# Mutating an antibody Fv against a Bola-like protein

The target is a Bola-like protein from Dikarya: MFRATGITKLQSSATRFLNAQTTTRRSYTQILSDLERQIHTKLMRSHLQPTSLEVSDISGGCGSMFAINIVSPEFKGLGMVKQHKLVNEVLKEEIKGWHGLQLSTKAE

The starting Fv, numbered sequentially along each chain: VH: QVQLVQSGAEVKKPGSSVKVSCKASGGNASESVISWVRQAPGQGLEWMGGIVIYLGLTNYAQKFQGRVTITADESTSTAYMELSSLRSEDTAVYYCARLLPAPPGTLVLGINPLDIWGQGTTVTVSS VL: QSALTQPASVSASPGQSITISCTGTSSDPGLMNYLSWYQQHPGKAPKLLIFDVSKRPSGVSHRFSGSKSGNTASLTISGLQAEDEADYYCASFDFKLGHVFGTGTKVTVL

Backbone model:
């Protein structure tokens, strides 16, 4: 409940997401798993042309849950739903098998 | 003030299918992430799967993979759960529940708890 | 085998405090970090009491508190009241299994 829980600590959800991302701190070109690299490459080569992109397998290497932080100029002027739809369209085949997703989109 | 209202009780024969609806209303109802959880009489809670309403993106519990199909209609903010090849063991109350919302700009499918629940739909499977 | 195990029942008199344990058996190292608790009265949907181990949603009494130590989370109900008689489930998200619920604990107020 986004707005109706007035005292909902949105920070707690962001904190979970950020904590999951920080537990996999790596150089993207040197230590990403094959799946992380495939997803990262697909997004970097997409029409979204991200200016910042982090992809992490947060399922302990099982390839079933991913955290994605993406900053793209193509998100400017779009609401959250449309930004998420753009990412979902790029990854529509890969996402089908995932148990979970943490996706943060920013226009910067 | 998101509310989840489910379709009414169903009585089904073994081998048939059931489709339960869950309409989210209020707030940004179309931005909801919905999970389906069932509870057999006298038993605990069992997660079946979930869906991001505005993406149609789903996840499923392995136990139900192949028998459950979860869909959504973004325009009506309604999620659906269809369970096929029903058996007597599928007799249960079926709940939909919303994942606690993520901050603006962030989607979470999975890890968040279930903060708002529908009233439940009783499905009875009997010959 | 269940990924989250709880005692089947706990009972106490009004005014007493009780603690319900929830022990994880999953290989997911983060399972207990995002532990939640649900209360369910007979014939009603579950209600979220605690999330992220110890946080209370708006409207939940301060009589409910959560903690964890190692692989065990605990829900404490202080000042037990008749309306606390219900089933209680711990829950989390396992990277392999998805949402998992504990085995459930029936609380009886004597």
């Amino acid at each position: 409940m986004f707005r109706a829980t007035g005292i909902t600590k949105l920070q707690s959800s962001a904190t979970r997401f950020l904590n999951a991302q920080t537990t996999t701190r790596r150089s993207y070109t040197q230590i990403l798993s094959d799946l992380e690299r495939q997803i990262h490459t697909k997004l970097m080569r997409s029409h979204l042309q991200p200016t910042s992109l982090e992809v992490s397998d947060i399922s302990g290497g099982c390839g079933s849950m991913f955290a994605i932080n993406i900053v793209s100029p193509e998100f400017k002027g779009l609401g959250m739903v449309k930004q998420h739809k753009l990412v979902n369209e790029v990854l529509k085949e890969e996402i089908k098998g995932w148990h979970g997703l943490q996706l943060s989109t920013k226009a910067e | 003030q998101v509310q989840l209202v489910q379709s009414g009780a169903e009585v089904k024969k073994p081998g048939s299918s059931v489709k339960v609806s869950c309409k989210a209303s209020g707030g940004n109802a179309s931005e909801s992430v919905i999970s389906w959880v069932r509870q057999a009489p006298g038993q605990g809670l069992e997660w079946m799967g979930g869906i991001v309403i505005y993406l149609g993106l789903t996840n499923y519990a392995q136990k139900f993979q192949g028998r459950v199909t979860i869909t959504a209609d973004e325009s009506t903010s309604t999620a659906y759960m269809e369970l096929s090849s029903l058996r007597s063991e599928d007799t249960a109350v079926y709940y939909c529940a919303r994942l606690l919302p993520a901050p603006p700009g962030t989607l979470v499918l999975g890890i968040n708890p279930l903060d708002i629940w529908g009233q439940g739909t009783t499905v009875t499977v009997s010959s | 085998q269940s990924a989250l195990t709880q005692p089947a029942s706990v009972s106490a008199s009004p005014g007493q405090s009780i603690t319900i344990s929830c022990t994880g058996t999953s290989s997911d190292p983060g399972l207990m970090n995002y532990l939640s608790w649900y209360q369910q009265h007979p014939g009603k949907a579950p209600k979220l009491l605690i999330f992220d181990v110890s946080k209370r949603p708006s409207g939940v009494s301060h009589r409910f508190s959560g903690s964890k130590s190692g692989n065990t989370a605990s829900l404490t109900i202080s000042g037990l009241q008749a309306e606390d008689e219900a089933d209680y489930y711990c829950a989390s998200f396992d990277f392999k299994l998805g949402h998992v619920f504990g085995t459930g604990t029936k609380v009886t107020v004597l």

All structures and outcomes here come from computation, not from experiment.

## Candidate 1

The predicted grip of the VL Tyr34→Phe variant neither tightens nor loosens. This CDR-L1 tyrosine has no stable target contact, and phenylalanine only grazes target Arg16, so the hydroxyl seems dispensable here. The starting design remains the incumbent.

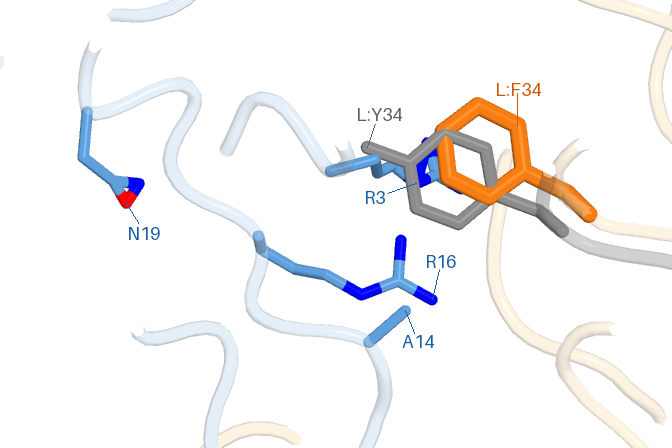
VL Tyr34→Phe near target Arg16 and Asn19, with the old side chain gray, the new one orange and target residues blue. These views use one predicted model apiece and draw its polar contacts as dashes; only those that persist from model to model count as bonds in the text.

## Candidate 2

When you put in VH Asn112→Gln + VL Tyr34→Gln, predicted affinity holds. Neither position engages the target steadily, before or after. The pose shifts and VH Leu107 meets target His84, without evident benefit, and the incumbent stays.

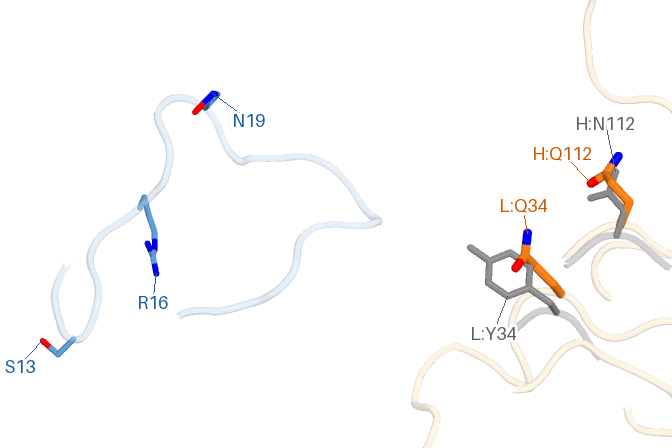
VH Asn112→Gln + VL Tyr34→Gln, with target Ser13, Arg16 and Asn19.

## Candidate 3

VH Leu57→Ser makes for a much worse predicted binder and is dropped. In CDR-H2, leucine rests against Ile95 on a target helix. Serine trades that for a hydrogen bond to target Asn88, the pose moves, and VH Gly105 loses its backbone hydrogen bond to target Thr105. A small polar group is apparently a poor substitute for this hydrophobic contact.

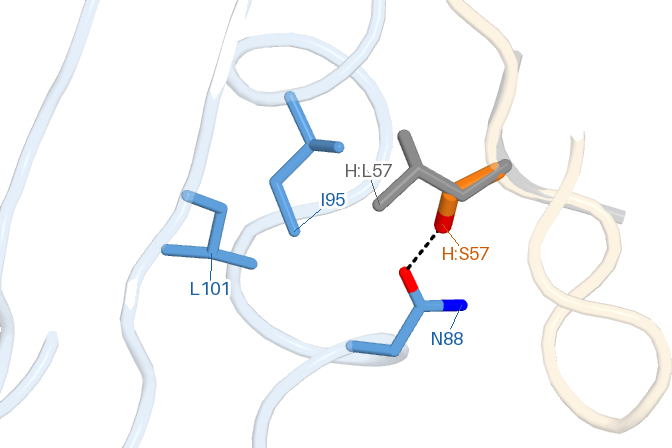
VH Leu57→Ser, with target Asn88, Ile95 and Leu101.

## Candidate 4

After VH Tyr54→Asn + VH Leu109→Trp, the modelled hold is far looser than the incumbent's, and the pair is discarded. Tyr54, in CDR-H2, lies against target Val81 and His84 and hydrogen-bonds to the histidine; asparagine keeps only Val81. VH Gly105 also loses its bond to His84.

In CDR-H3, Trp109 retains the backbone bond to target Leu101 and adds packing against Ile95 and Trp98 through Leu101. The losses around His84 look like the problem, but this pair cannot separate the two effects.

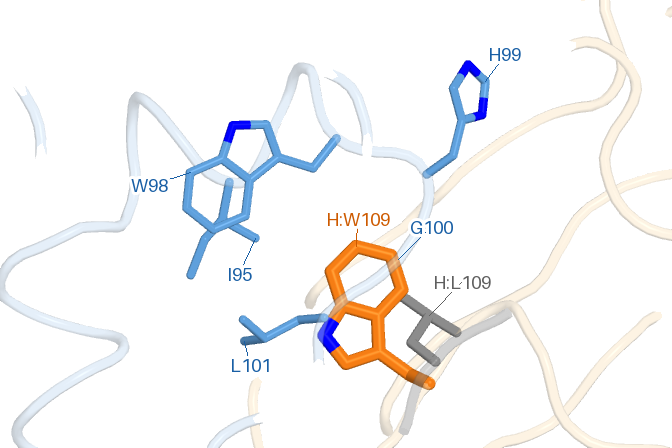
VH Leu109→Trp, with target Ile95, Trp98, His99, Gly100 and Leu101.

## Candidate 5

VH Leu99→Phe + VH Ile111→Thr leaves the predicted hold about as it was. Within CDR-H3, position 99 makes no lasting target contact, and either residue at 111 just brushes target Met65 and Gln102. VH Gly105 loses its bond to target Thr105, suggesting that bond is expendable. The incumbent stands.

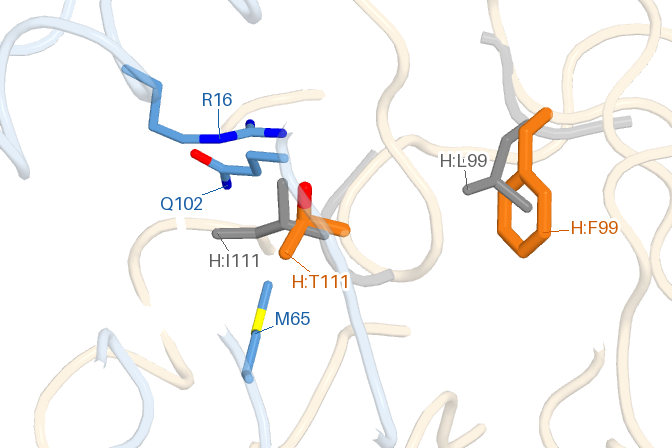
VH Leu99→Phe + VH Ile111→Thr, with target Arg16, Met65 and Gln102.

## Candidate 6

Bottom line on VH Glu31→Tyr + VH Pro103→Arg + VL Tyr34→Gly + VL Ser58→Phe: predicted binding is essentially unaffected. Tyr31 in CDR-H1 covers target Met80 and Val81 as glutamate did, so the charge there looks optional. Arg103 and Gly34 make only glancing contacts, and Phe58 nothing steady. None is kept.

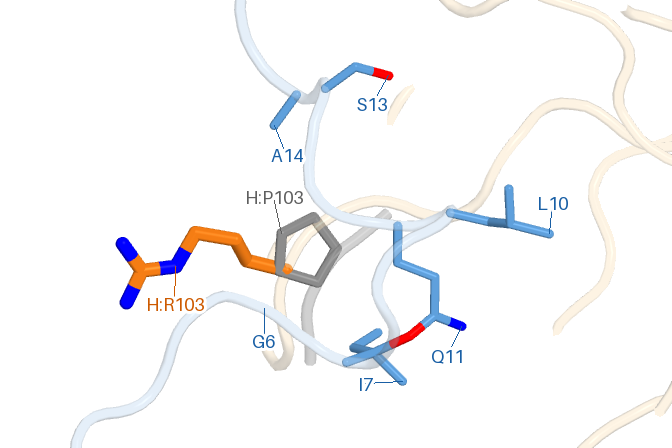
VH Pro103→Arg, with target Gly6, Gln11 and nearby residues.

## Candidate 7

With VH Tyr54→His + VH Leu109→Lys + VL Tyr34→Ser + VL Phe93→Tyr, the predicted grip loosens drastically. No reliable pose emerges, so the new contacts are unknown. The set alters the tyrosine at target His84, the CDR-H3 residue bonded to target Leu101, and the CDR-L3 ring against target Met65. Any of these could contribute, and all four mutations are rejected.

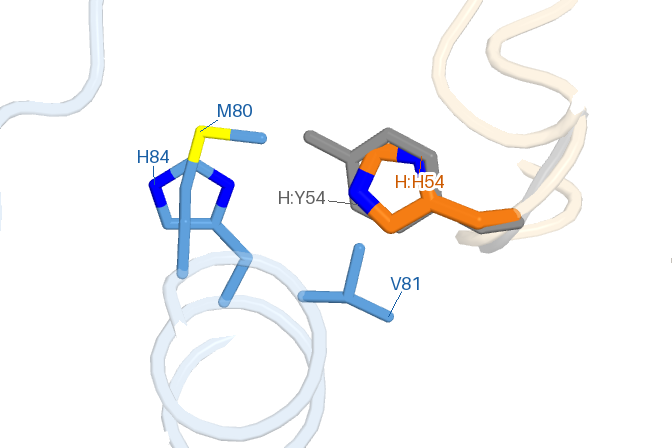
VH Tyr54→His laid onto the incumbent's pose, with target Met80, Val81 and His84.

## Candidate 8

Put in VH Thr58→Leu + VH Pro113→Arg, and computed affinity stays about level. Thr58 only skims target Trp98, and neither replacement finds a steady partner. In the shifted pose, VH Leu109 gains packing with target Leu101 while VH Gly105 loses its bond to target His84, perhaps an even trade. The incumbent is retained.

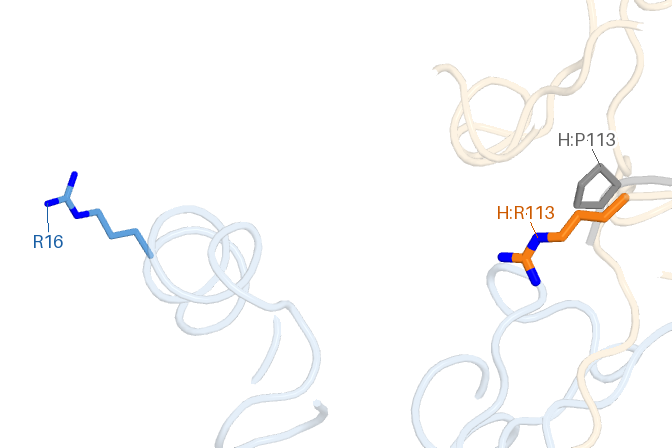
VH Pro113→Arg, with target Arg16.

## Candidate 9

VH Tyr54→Ala + VH Leu55→Tyr + VH Leu100→Ile + VH Ile111→Met makes for a far worse predicted binder, with no trustworthy pose, and is set aside. Alanine removes the ring and hydroxyl at 54, while a bulkier residue replaces the leucine nestled against target His84, Lys85 and Asn88. Disrupting this helix contact is a plausible, unproven cause.

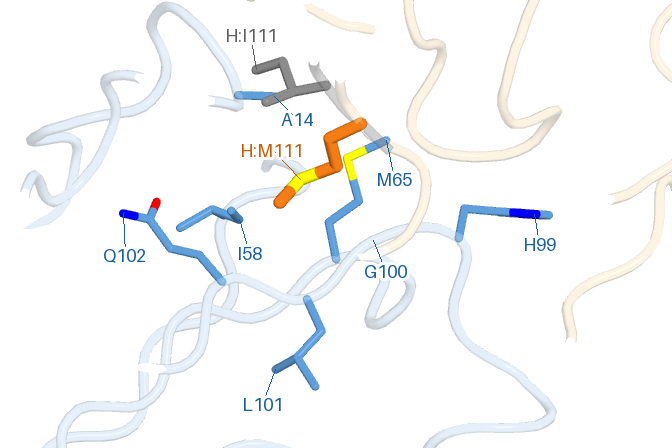
VH Ile111→Met, with target Ile58, Met65 and His99 through Gln102.

## Candidate 10

After VH Leu100→Gly + VL Pro29→Glu, the binder is predicted to hold on more tightly, and this becomes the incumbent. Neither position touches the target steadily in either version, so direct contacts don't explain the gain. The pose does shift; adding glycine to CDR-H3 and removing proline from CDR-L1 might let the loops settle differently.

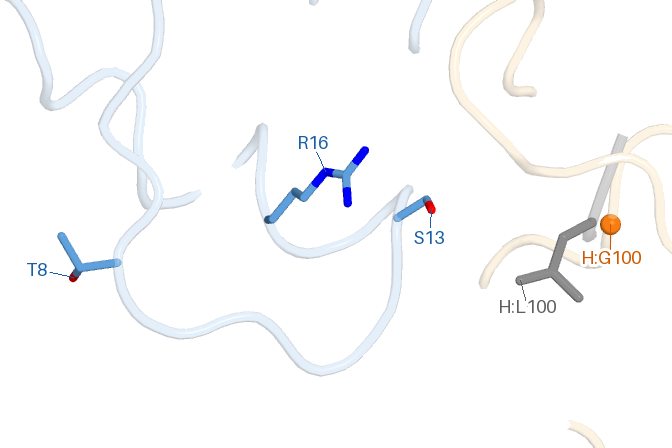
VH Leu100→Gly, with target Thr8, Ser13 and Arg16.

## Candidate 11

VH Tyr54→Lys + VH Leu55→Asn + VH Leu107→Pro + VL Tyr34→Phe leaves the predicted hold much looser, and no convincing pose is found. Both CDR-H2 side chains facing target His84 are replaced. Leu107 also pairs backbone to backbone with Leu103 on a target strand, and proline has no amide hydrogen to offer such pairing. Blame cannot be apportioned, and the incumbent stays.

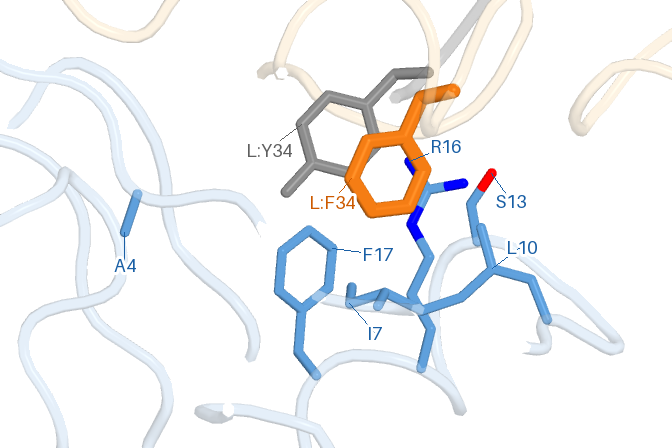
VL Tyr34→Phe laid onto the incumbent's pose, with target Ile7, Arg16 and Phe17.

## Candidate 12

Bottom line on VH Thr106→Lys + VH Val108→Pro: much poorer predicted binding, so neither is kept. Lys106 settles against target Ser104, which threonine only grazed, but Pro108 loses valine's contact with target Gln102. Next door, VH Leu109 loses its backbone bond to target Leu101. Proline may distort the stretch of CDR-H3 that pairs with the strand, though it isn't tested alone.

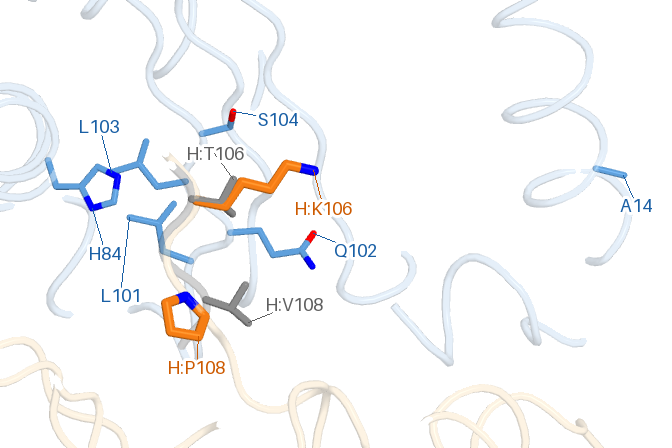
VH Thr106→Lys + VH Val108→Pro, with target Leu101 through Ser104.

## Candidate 13

The predicted grip of the VH Leu109→Trp variant tightens, making it the incumbent. The backbone bond to target Leu101 survives, and the broad indole ring adds contact with target Trp98, His99, Gly100 and Leu101. VH Leu107 also closes in on target Leu101 and Leu103. The extra buried surface likely explains the gain, and points to Tyr54→Asn as the liability in candidate 4, although the background differs.

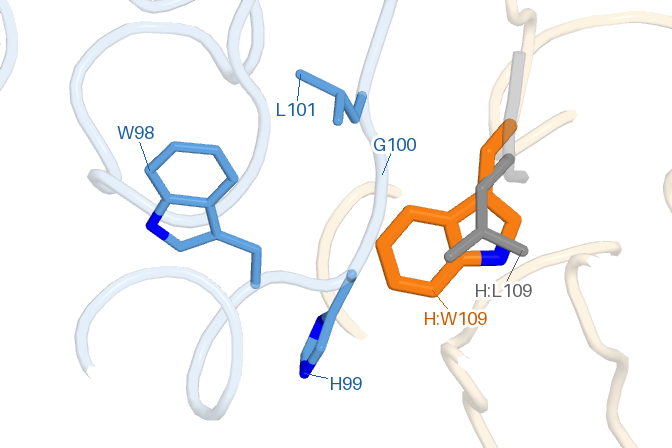
VH Leu109→Trp, with target Trp98, His99, Gly100 and Leu101.

## Candidate 14

When you add VH Leu99→Glu + VH Thr106→Glu + VL Gly30→Arg + VL Asp52→Thr, predicted affinity rises, and all four carry forward. Glu106 makes firmer contact with target Ser104 than threonine did. Arg30 and Thr52 newly brush target Gly60 and Phe17, respectively, while Glu99 has no steady partner. The pose shifts too, and no single mutation can take the credit.

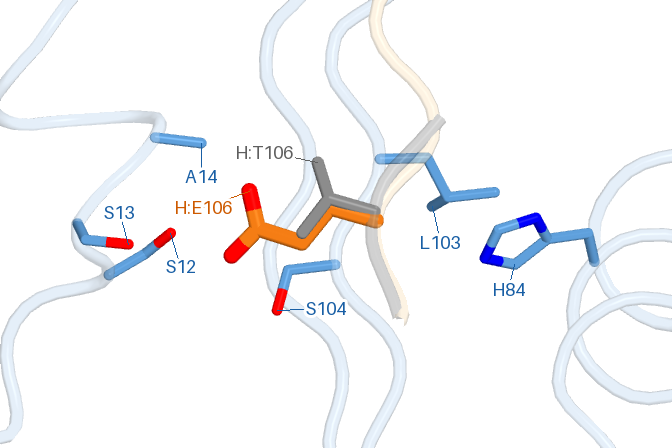
VH Thr106→Glu, with target His84, Leu103 and Ser104.

## Candidate 15

VH Glu31→Leu + VH Leu57→Ala + VH Pro103→Leu + VH Gly110→Ala makes for a much weaker predicted binder and is rejected. Leu31 keeps target Met80 but loses Val81, Ala57 hardly reaches target Ile95, and VH Trp109 loses target Trp98. Positions 103 and 110 have marginal contacts at most. Shortening Leu57 echoes candidate 3, but is only one suspect here.

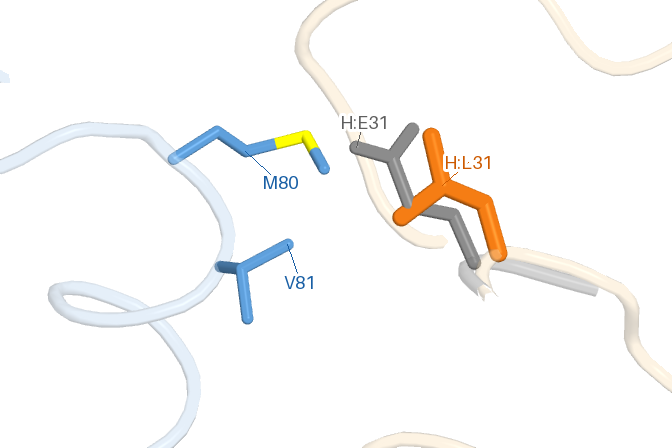
VH Glu31→Leu, with target Met80 and Val81.

## Candidate 16

After VH Asn59→Asp + VH Ile111→Met, the modelled hold is about as tight as the incumbent's. Asp59 still hydrogen-bonds to target His99, though no longer to its backbone. Ile111, by now against target Leu18 and Met65, gives way to a methionine touching target Ile58 and Gly100 through Gln102. Contacts seem to be exchanged without net gain, and the incumbent stays.

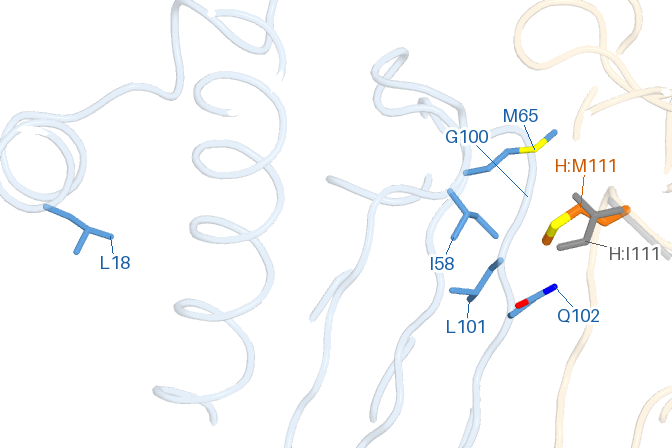
VH Ile111→Met, with target Leu18, Ile58, Met65 and Gly100 through Gln102.

## Candidate 17

VH Tyr54→Leu leaves the predicted hold far looser and is dropped. Leucine touches target Val81 and Lys85 but loses both the packing and the hydrogen bond with His84, and VH Leu107 slips off target Leu101. This lone substitution suggests that hydrophobicity is not enough: tyrosine's combination of ring and hydroxyl appears to suit the histidine.

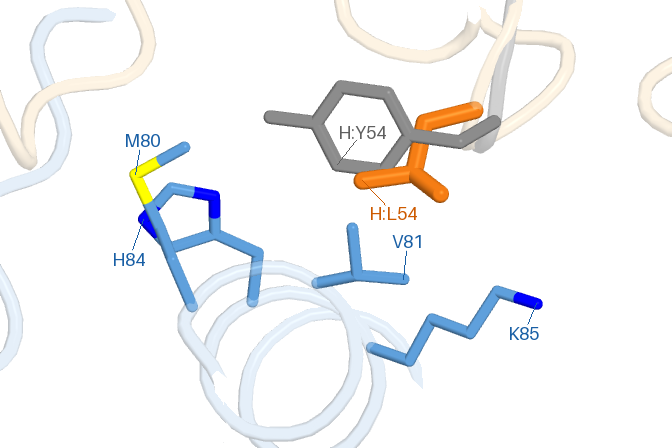
VH Tyr54→Leu, with target Met80, Val81, His84 and Lys85.

## The resulting design

The best design is candidate 14, predicted to bind far better than the start, with a confidently modelled interface. It carries VH Leu99→Glu + Leu100→Gly + Thr106→Glu + Leu109→Trp and VL Pro29→Glu + Gly30→Arg + Asp52→Thr.

Its sequence: VH: QVQLVQSGAEVKKPGSSVKVSCKASGGNASESVISWVRQAPGQGLEWMGGIVIYLGLTNYAQKFQGRVTITADESTSTAYMELSSLRSEDTAVYYCAREGPAPPGELVWGINPLDIWGQGTTVTVSS VL: QSALTQPASVSASPGQSITISCTGTSSDERLMNYLSWYQQHPGKAPKLLIFTVSKRPSGVSHRFSGSKSGNTASLTISGLQAEDEADYYCASFDFKLGHVFGTGTKVTVL

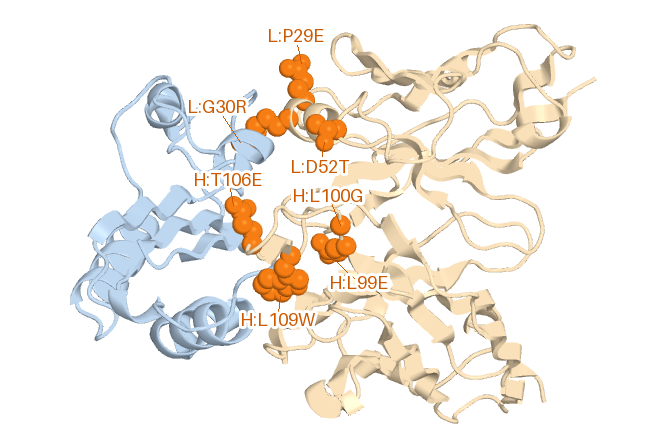
The final complex, with the target pale blue, the binder pale orange and side chains that differ from the start as orange spheres.

## What this target wants

On the target's helices, the predictions favor tyrosine at VH 54 against Val81 and His84, and leucine at VH 57 against Ile95. VH Leu55 and the salt bridge from VH Glu74 to target Lys85 support this patch, though neither is tested alone.

Along the target's strand, they favor CDR-H3 backbone bonds from VH 107 to Leu103 and from VH 109 to Leu101, with tryptophan at 109 covering Trp98 through Leu101. VH Glu106 meets target Ser104, and VH Asn59 bonds to target His99. VL Phe93 and Phe95 add aromatic contacts with target Met65 and Ser59. VL Tyr34 ends up bonded to target Leu18's backbone, although it tolerates substitution in the starting design.

The predictions argue against replacing VH Tyr54, against small residues at VH 57 and, less conclusively, against proline at VH 107 or 108. Loop positions with little direct contact are worth varying, since two of the improving sets lie mostly or wholly there.